# Design review: a nanobody against Cmr5

The binder covers a helical surface of Cmr5, a CRISPR type III-B/RAMP module-associated protein from Ligilactobacillus agilis. Two stretches of the target chain form this surface. One offers aliphatic side chains next to a polar patch of glutamines and a threonine, while the other mixes charged and aromatic residues.

Target sequence, possibly one domain of the protein: MEIKHSGHKETFQKSEIFYETCQRLDVNVIALVKLQTAIQASNNARDVKTFRKILQETMLGVLYLTKFRDALLDELKQANNGAYRCLAQSLHDRPKELYSTLNEFKSWIDKLTASQN

Starting nanobody: QVQLVESGGGMVQPGGSLRLSCAASGFTVNDNIMSWVRRAPGKGPEWVSTILPYDYGTNYADSVKGRFTISRDNAKNTLYLQMNSLKPEDTALYYCAAFIKEDGRLHWGQGTQVTVSS

This is the structural model for those sequences.
């Protein structure tokens, strides 16, 4: 990920926070994959509960990321150079990608547990 | 139609190396969460490694960290697992798994056998 260059002290710091938040959320996504593997094999109720807990925490984390992204984008929209526009598009796309992935995990676990009713 | 075809397994002595391949069709490997999972005789599935879309990150089970490397080749739409310093406990059937965002399902290949013995 390329961080801003000119006039960029505050933008660089905020971009670092955004990236670090994405990394923490990605750790949770991998944890969901690991739990999904175990649940597919055994359908263990404790694993399902843990999966839902991590899923909920990660979805809340994406809400935080989205609010942080919006604040950062407000600062960037006064900038008129190509680097800021490219960075702004990446900032917009990342929370959307995470949210879409988490919704697919939610759909999967909801469908799996609905068959128990 | 989603297909995952693993290859590259075989017999190898302890300390040896193998590279597993997973040829994918019906979806783009780079856009989806890809994993390796293994099943040793008499045991349930064990997660080995995951690679996230667009090189957002990778992670490994503690038992293989430092010895195994997950990667992909987007031009060939293929996932890889480089396995070095192999141990008898790595003996298992290795599966490529994909969680495909459009259908919300976890897809598996048929697996490729890895046997590590003297």
């Amino acid at each position: 990920m390329e961080i801003k260059h000119s006039g960029h002290k505050e933008t660089f710091q905020k971009s670092e926070i955004f990236y670090e938040t994405c990394q923490r959320l990605d750790v949770n996504v991998i944890a969901l994959v690991k739990l999904q593997t175990a649940i597919q094999a055994s359908n263990n109720a404790r694993d399902v509960k843990t999966f839902r807990k991590i899923l909920q925490e990660t979805m809340l984390g994406v809400l935080y990321l989205t609010k942080f992204r919006d604040a950062l984008l407000d600062e960037l929209k006064q900038a008129n150079n190509g680097a800021y526009r490219c960075l702004a598009q990446s900032l917009h796309d990342r929370p959307k990608e995470l949210y879409s992935t988490l919704n697919e995990f939610k759909s999967w676990i909801d469908k799996l547990t609905a068959s128990q009713n | 139609q989603v297909q995952l075809v693993e290859s590259g397994g075989g017999m190898v002595q302890p300390g040896g190396s193998l590279r597993l391949s997973c040829a994918a069709s019906g979806f783009t490997v780079n856009d989806n969460i890809m994993s390796w999972v293994r099943r040793a005789p008499g045991k349930g599935p064990e997660w080995v490694s995951t690679i996230l879309p667009y090189d957002y990150g990778t992670n490994y089970a503690d038992s293989v960290k430092g010895r195994f490397t997950i990667s992909r080749d987007n031009a060939k739409n293929t996932l890889y697992l480089q396995m070095n310093s192999l141990k008898p406990e790595d003996t298992a059937l290795y599966y490529c798994a994909a969680f495909i965002k459009e259908d919300g399902r976890l897809h598996w290949g048929q697996g490729t056998q890895v046997t590590v013995s003297s």

All structures and outcomes are computed rather than measured, with each effect drawn from a comparison of predicted interfaces. Residues are numbered sequentially along each chain, without an antibody numbering scheme.

In the starting design, binder Trp47, Thr50, Leu52 and Asn59 gather around target Ile30. Binder framework residues Val37 and Pro45 rest on target Thr37 and Ala41, and all three binding loops (CDR1, CDR2 and CDR3) take part. This design is the first running best, and each candidate is made from, and compared with, the running best of the moment.

## 1. Binder positions 35 and 58

Changing serine 35 to phenylalanine and threonine 58 to isoleucine puts the candidate far behind in the prediction. The original residues only graze target Val33 and Ile30, respectively, and the candidate has no reliable placement on the target. A large ring may not fit where serine sits, but the two edits cannot be separated.

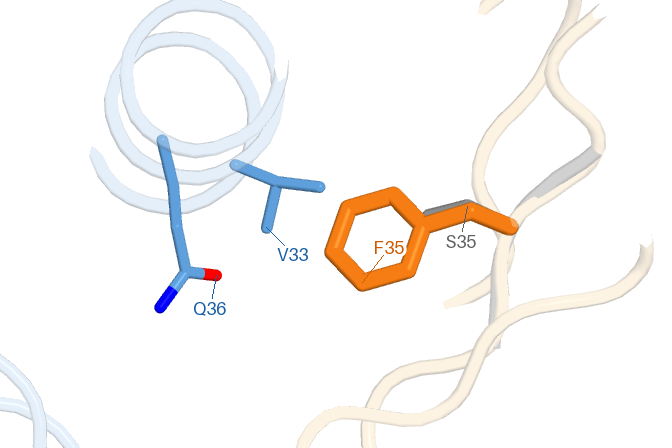
Serine 35 to phenylalanine, overlaid on the earlier pose near target Val33 and Gln36, with the old side chain gray, the new one orange and target residues blue. Throughout, dashed lines are the polar contacts of just the one model drawn; some don't hold up in repeat predictions, and the text doesn't count them.

## 2. Binder positions 56 and 100

With tyrosine 56 to glutamate and isoleucine 100 to asparagine, predicted affinity falls sharply. Binder Tyr56 in CDR2 lies against target Arg94 and hydrogen-bonds to Glu97, whereas binder Ile100 has no lasting target contact. The new contacts are uncertain, though a glutamate would give up the ring's packing and could repel target Glu97.

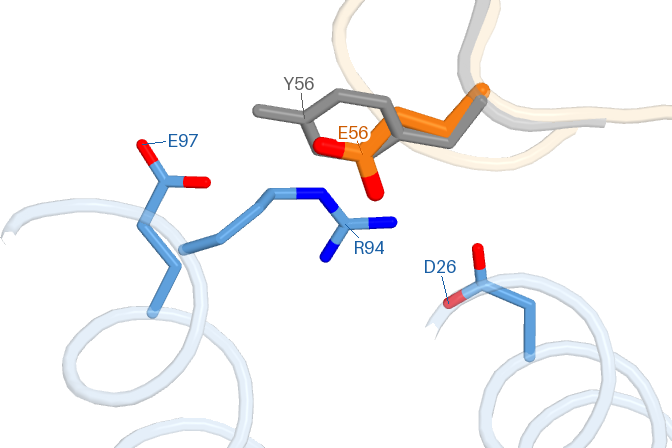
Tyrosine 56 to glutamate, overlaid on the earlier pose, with target Asp26, Arg94 and Glu97.

## 3. Binder positions 59 and 100

The candidate combining asparagine 59 to isoleucine with isoleucine 100 to asparagine is predicted to bind far more weakly. Binder Asn59 originally leans on target Ile30, and no dependable complex emerges after the edits. Asn100 is shared with the previous candidate, hinting that binder Ile100 supports the shape of CDR3, although that edit is never tested alone.

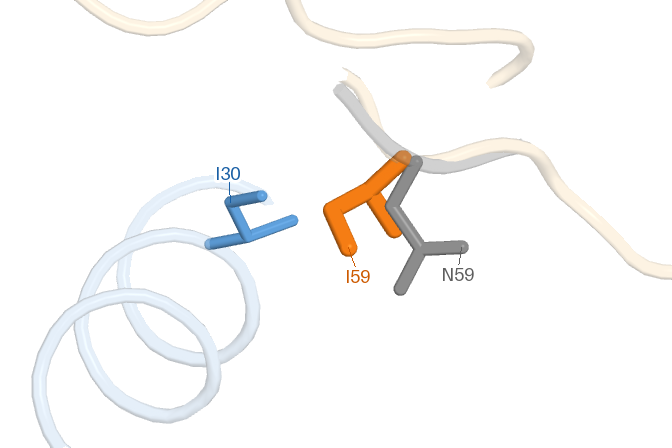
Asparagine 59 to isoleucine, overlaid on the earlier pose, beside target Ile30.

## 4. Binder position 99

A single edit, phenylalanine 99 to valine, lowers predicted affinity greatly. The CDR3 ring spans target Gln36, Glu104 and Phe105, and with valine the binder's position becomes uncertain. A short, branched side chain probably loses that reach while offering no polar interaction in return.

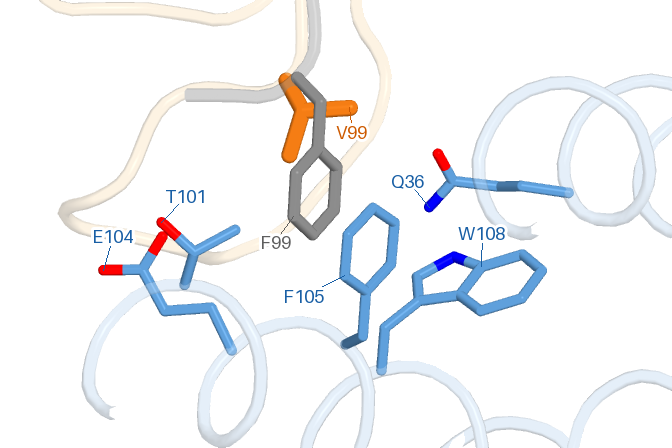
Phenylalanine 99 to valine, overlaid on the earlier pose, with target Gln36, Glu104 and Phe105.

## 5. Binder positions 33 and 102

Isoleucine 33 to glycine, paired with glutamate 102 to tyrosine, comes out far behind in the prediction. Binder Ile33 in CDR1 covers target Val33 and Phe105, while binder Glu102 has no consistent partner. The candidate cannot be placed reliably. Stripping away a hydrophobic contact is a plausible cause, though the tyrosine may contribute.

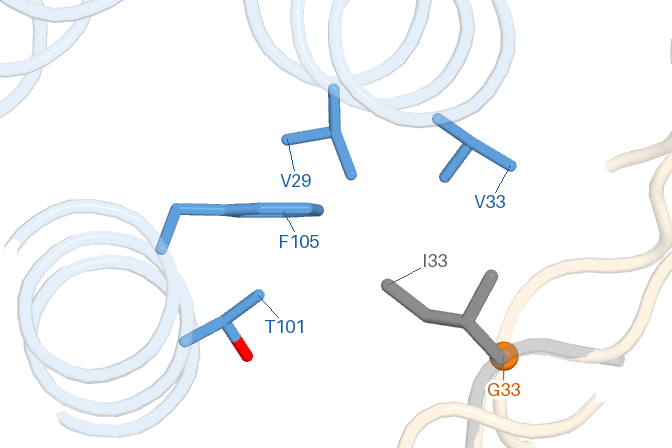
Isoleucine 33 to glycine, overlaid on the earlier pose, with target Val29, Val33, Thr101 and Phe105.

## 6. Binder positions 52 and 99

Editing leucine 52 to arginine and phenylalanine 99 to tryptophan brings a large fall in predicted affinity. Binder Leu52 sits against target Asp26 and Ile30, and Phe99 against target Gln36, Glu104 and Phe105. Both replacements are larger and might crowd these sites, but there is no trustworthy new pose to show it.

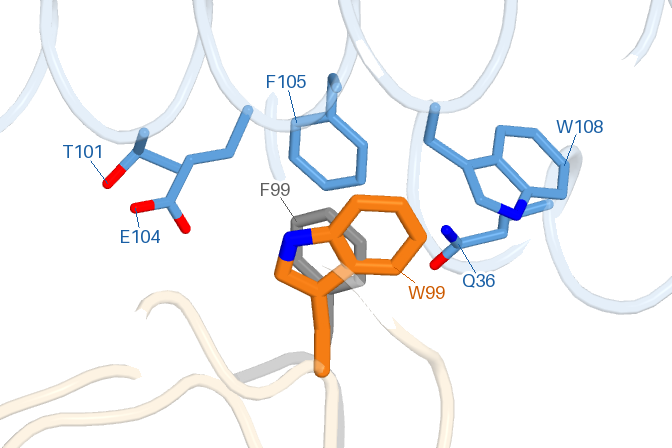
Phenylalanine 99 to tryptophan, overlaid on the earlier pose, with target Gln36, Glu104, Phe105 and Trp108.

## 7. Binder positions 56 and 59

This candidate changes tyrosine 56 to glutamine and asparagine 59 to valine, and is predicted to bind much more weakly. The edits replace the ring that meets target Arg94 and Glu97 and the amide beside target Ile30. The resulting arrangement is unresolved, but flexible glutamine may be a poor substitute for a flat packing surface.

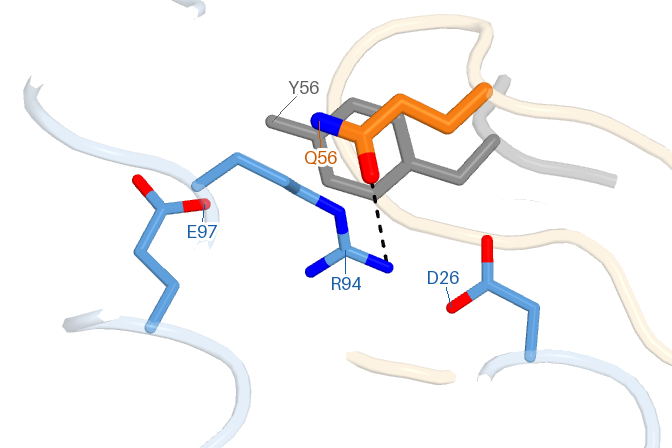
Tyrosine 56 to glutamine, with target Asp26, Arg94 and Glu97.

## 8. Binder positions 99 and 106

Together, phenylalanine 99 to isoleucine and leucine 106 to histidine leave the design far behind in the prediction. Both original CDR3 residues touch target Gln36, and Leu106 also reaches target Gln40. No clear binding mode remains. Isoleucine may share valine's shortcomings at position 99, and the histidine's part is unknown.

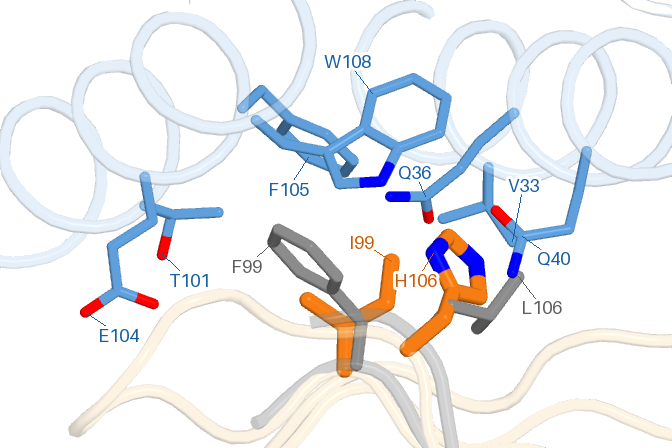
Phenylalanine 99 to isoleucine and leucine 106 to histidine, overlaid on the earlier pose, with target Gln36, Gln40, Glu104 and Phe105.

## 9. Binder positions 35 and 104

After serine 35 to glycine and glycine 104 to threonine, predicted affinity falls steeply. Binder Ser35 brushes target Val33, and binder Gly104 brushes target Glu104 and Trp108. These faint contacts do not explain the result, and the candidate gives no credible new ones to inspect.

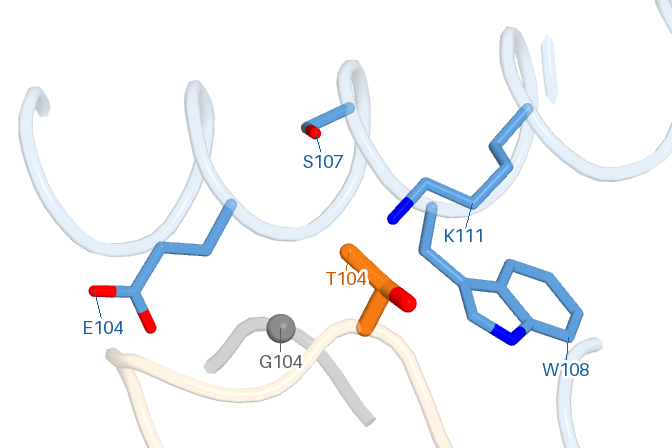
Glycine 104 to threonine, overlaid on the earlier pose, with target Glu104, Ser107, Trp108 and Lys111.

## 10. Binder position 104

On its own, glycine 104 to glutamine comes out far behind in the prediction. Light contact with target Glu104 and Trp108 gives way to an uncertain complex. With the position now isolated, a reasonable inference is that CDR3 needs glycine's small size or backbone freedom here, which also fits the threonine result.

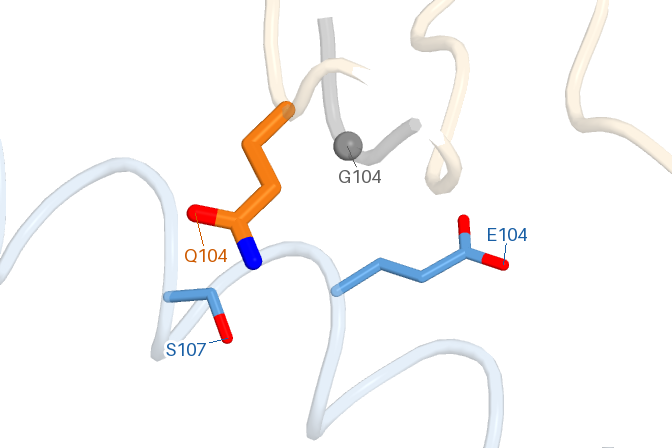
Glycine 104 to glutamine, with target Glu104 and Ser107.

## 11. Binder positions 56 and 59

Tyrosine 56 to arginine with asparagine 59 to isoleucine gives a design predicted to bind far more weakly. The original residues meet target Arg94, Glu97 and Ile30, but their replacements cannot be located with confidence. Although arginine could in principle pair with target Glu97, it may also be repelled by target Arg94. The starting design remains the running best.

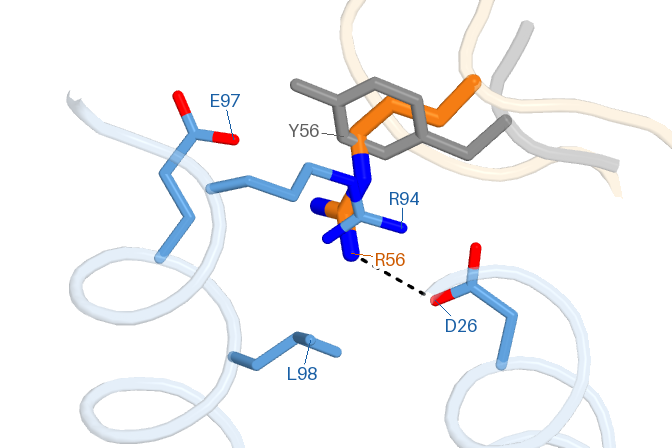
Tyrosine 56 to arginine, with target Asp26, Arg94, Glu97 and Leu98.

## 12. Binder position 106

With leucine 106 to glutamine, predicted affinity rises. Leucine simply rests against target Gln36 and Gln40. Glutamine keeps the Gln36 contact and adds hydrogen bonds to target Thr37 and the backbone of target Val33, while the backbone of binder Gly104 gains one to Gln36.

An amide can both donate and accept hydrogen bonds, which probably suits this polar patch better than a hydrocarbon does. Gln106 is carried forward in the new running best.

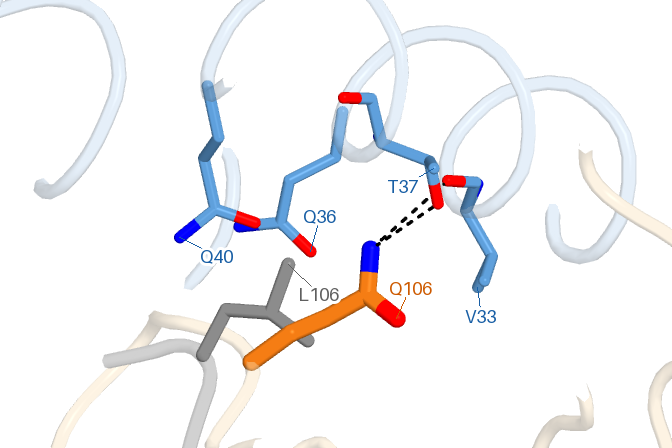
Leucine 106 to glutamine, with target Val33, Gln36, Thr37 and Gln40.

## 13. Binder positions 56 and 58

Changing tyrosine 56 to tryptophan and threonine 58 to isoleucine makes predicted affinity fall a long way. Binder Trp56 lies against target Arg94, Glu97 and Leu98 but lacks tyrosine's hydrogen bond to Glu97. Binder Ile58, like the threonine, hardly reaches target Ile30.

Farther away, CDR3 loses its hydrogen bonds to target Val33, Gln36 and Thr37. This suggests that changes in CDR2 can shift how the whole binder sits. Neither edit is kept from this candidate.

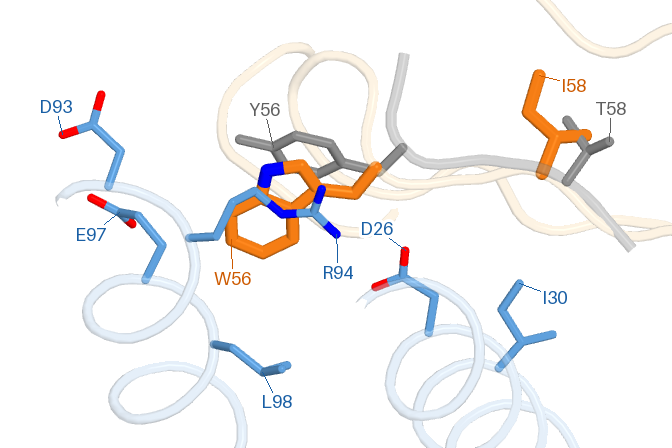
Tyrosine 56 to tryptophan and threonine 58 to isoleucine, with target Ile30, Arg94, Glu97 and Leu98.

## 14. Binder positions 56 and 99

The candidate combining tyrosine 56 to tryptophan with phenylalanine 99 to asparagine comes out ahead in the prediction. Binder Trp56 stays against target Arg94 and Glu97, again without the hydrogen bond, and Asn99 trades broad ring contacts for a hydrogen bond to target Gln36.

Elsewhere, binder Trp47 reaches target Thr37, binder Lys101 forms a salt bridge with target Glu97, and the backbone of binder Glu102 hydrogen-bonds to target Glu104. Binder Gln106 loses its bond to the target Val33 backbone.

Neither edit can take sole credit, but position 99 evidently need not be aromatic in this setting. Since Trp56 is acceptable here, suspicion for the previous result leans toward Ile58, unless tryptophan depends on Asn99. Both edits join the running best.

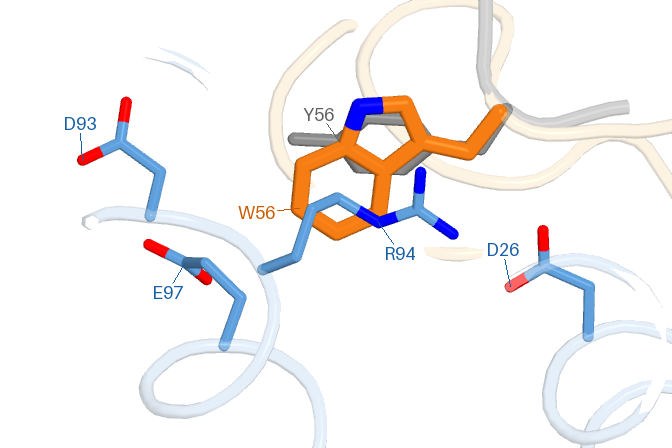
Tyrosine 56 to tryptophan, with target Asp26, Asp93, Arg94 and Glu97.

## 15. Binder positions 57 and 59

Glycine 57 to glutamate and asparagine 59 to isoleucine leave predicted affinity essentially unchanged. Where glycine only skims target Ile30, glutamate hydrogen-bonds to target Gln23 and lies along Asp26, Val27 and Ile30. Binder Ile59 adds target Val27 to the existing Ile30 contact.

The extra contacts bring no net gain, perhaps because placing a carboxylate near target Asp26 has a cost. Ile59 is at least tolerated in this combination, so it need not be the cause in candidates 3 and 11. The running best stays as it is.

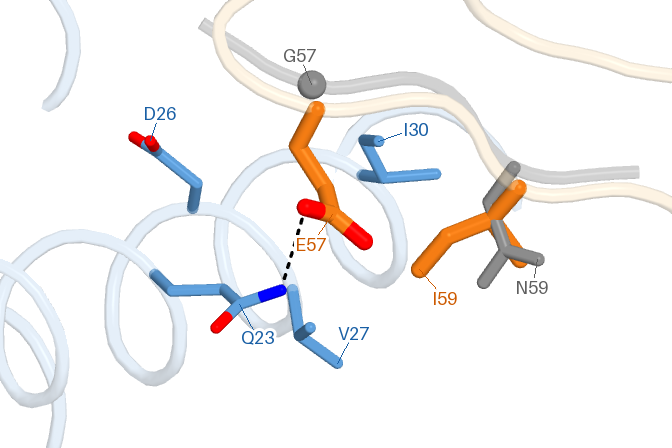
Glycine 57 to glutamate and asparagine 59 to isoleucine, with target Gln23, Asp26, Val27 and Ile30.

## 16. Binder positions 54 and 55

This candidate changes tyrosine 54 to lysine and aspartate 55 to glycine, and is predicted to bind more tightly. Binder Tyr54 makes only glancing contact with target Glu97, and neither Asp55 nor the two replacements engage the target steadily. Binder Gln106 gains packing against target Thr37.

Direct contacts explain little here. A more positive CDR2 may suit the acidic target residues Asp26 and Glu97, or glycine may relax the loop. Both edits are carried forward.

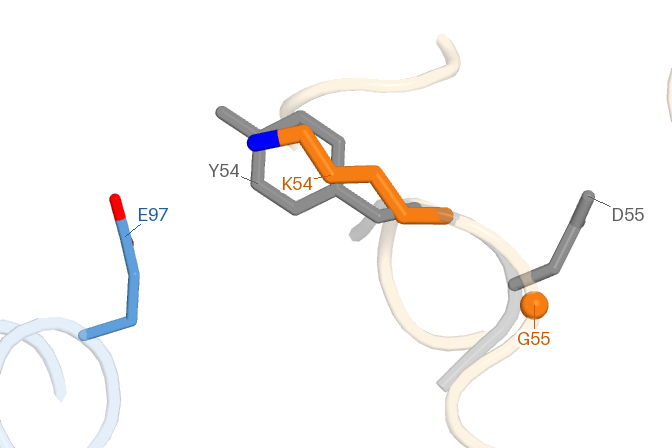
Tyrosine 54 to lysine and aspartate 55 to glycine, with target Glu97.

## 17. Binder positions 101 and 106

Lysine 101 to arginine, paired with glutamine 106 to glutamate, comes out behind in the prediction. Binder Lys101 by now only grazes target Glu104, whereas arginine lies against it, forms a salt bridge with it and hydrogen-bonds to target Ser100. Binder Lys54 also gains a salt bridge with target Glu97.

Binder Glu106, however, keeps only the hydrogen bond to target Thr37, losing the packing against target Gln36 and Thr37 and the bond from its own backbone to target Gln40. The cost of a charge in this neutral patch may outweigh the new salt bridges, though the edits are not tested separately. Neither is kept.

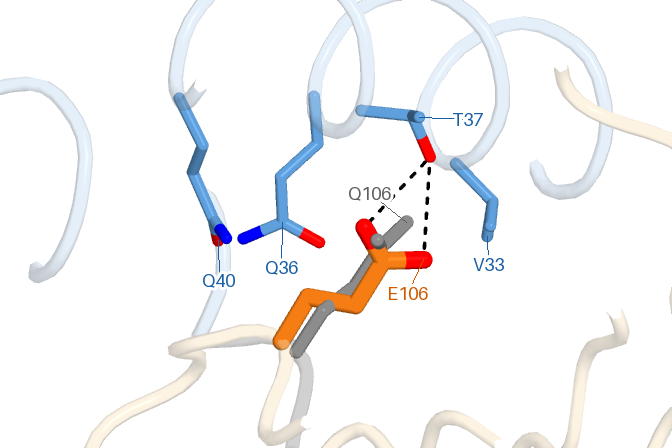
Glutamine 106 to glutamate, with target Val33, Gln36, Thr37 and Gln40.

## The resulting design and the target's preferences

The overall best is candidate 16, which carries Lys54, Gly55, Trp56, Asn99 and Gln106. It comes out far ahead of the starting design in the prediction, and its interface is modelled with confidence.

Final sequence: QVQLVESGGGMVQPGGSLRLSCAASGFTVNDNIMSWVRRAPGKGPEWVSTILPKGWGTNYADSVKGRFTISRDNAKNTLYLQMNSLKPEDTALYYCAANIKEDGRQHWGQGTQVTVSS

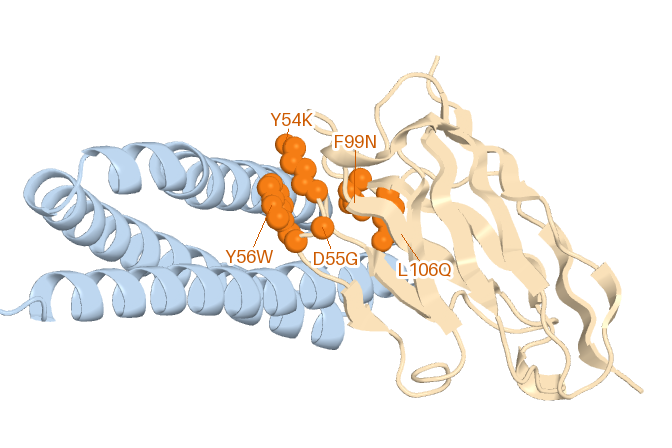
The whole final complex, with the target pale blue, the binder pale orange and the side chains that differ from the start as orange spheres.

The predictions favor a binder that keeps the target's hydrophobic stretch covered. Binder Trp47, Thr50, Leu52 and Asn59 surround target Ile30, binder Ile33 meets target Val33, and framework Val37 and Pro45 meet target Thr37 and Ala41. An aromatic ring at binder position 56 appears to suit target Arg94 and Glu97, although every alternative comes with a second edit.

Around target Gln36, Thr37 and Gln40, the predictions favor neutral amides. Binder Gln106 is the only gain traced to a single edit, and Asn99 is favored alongside Trp56. Binder position 104 is best left as glycine, whose backbone bonds to target Gln36. CDR3 also holds target Glu104 through the Glu102 backbone and target Trp108 through Arg105.

The clearest things to avoid are valine at binder position 99 and glutamine at 104. Paired edits argue more tentatively against isoleucine at 58 or 99, asparagine at 100, glutamate at 106, and removing the hydrophobic side chains at 33 and 52. Added contacts or salt bridges do not by themselves ensure higher predicted affinity on this surface.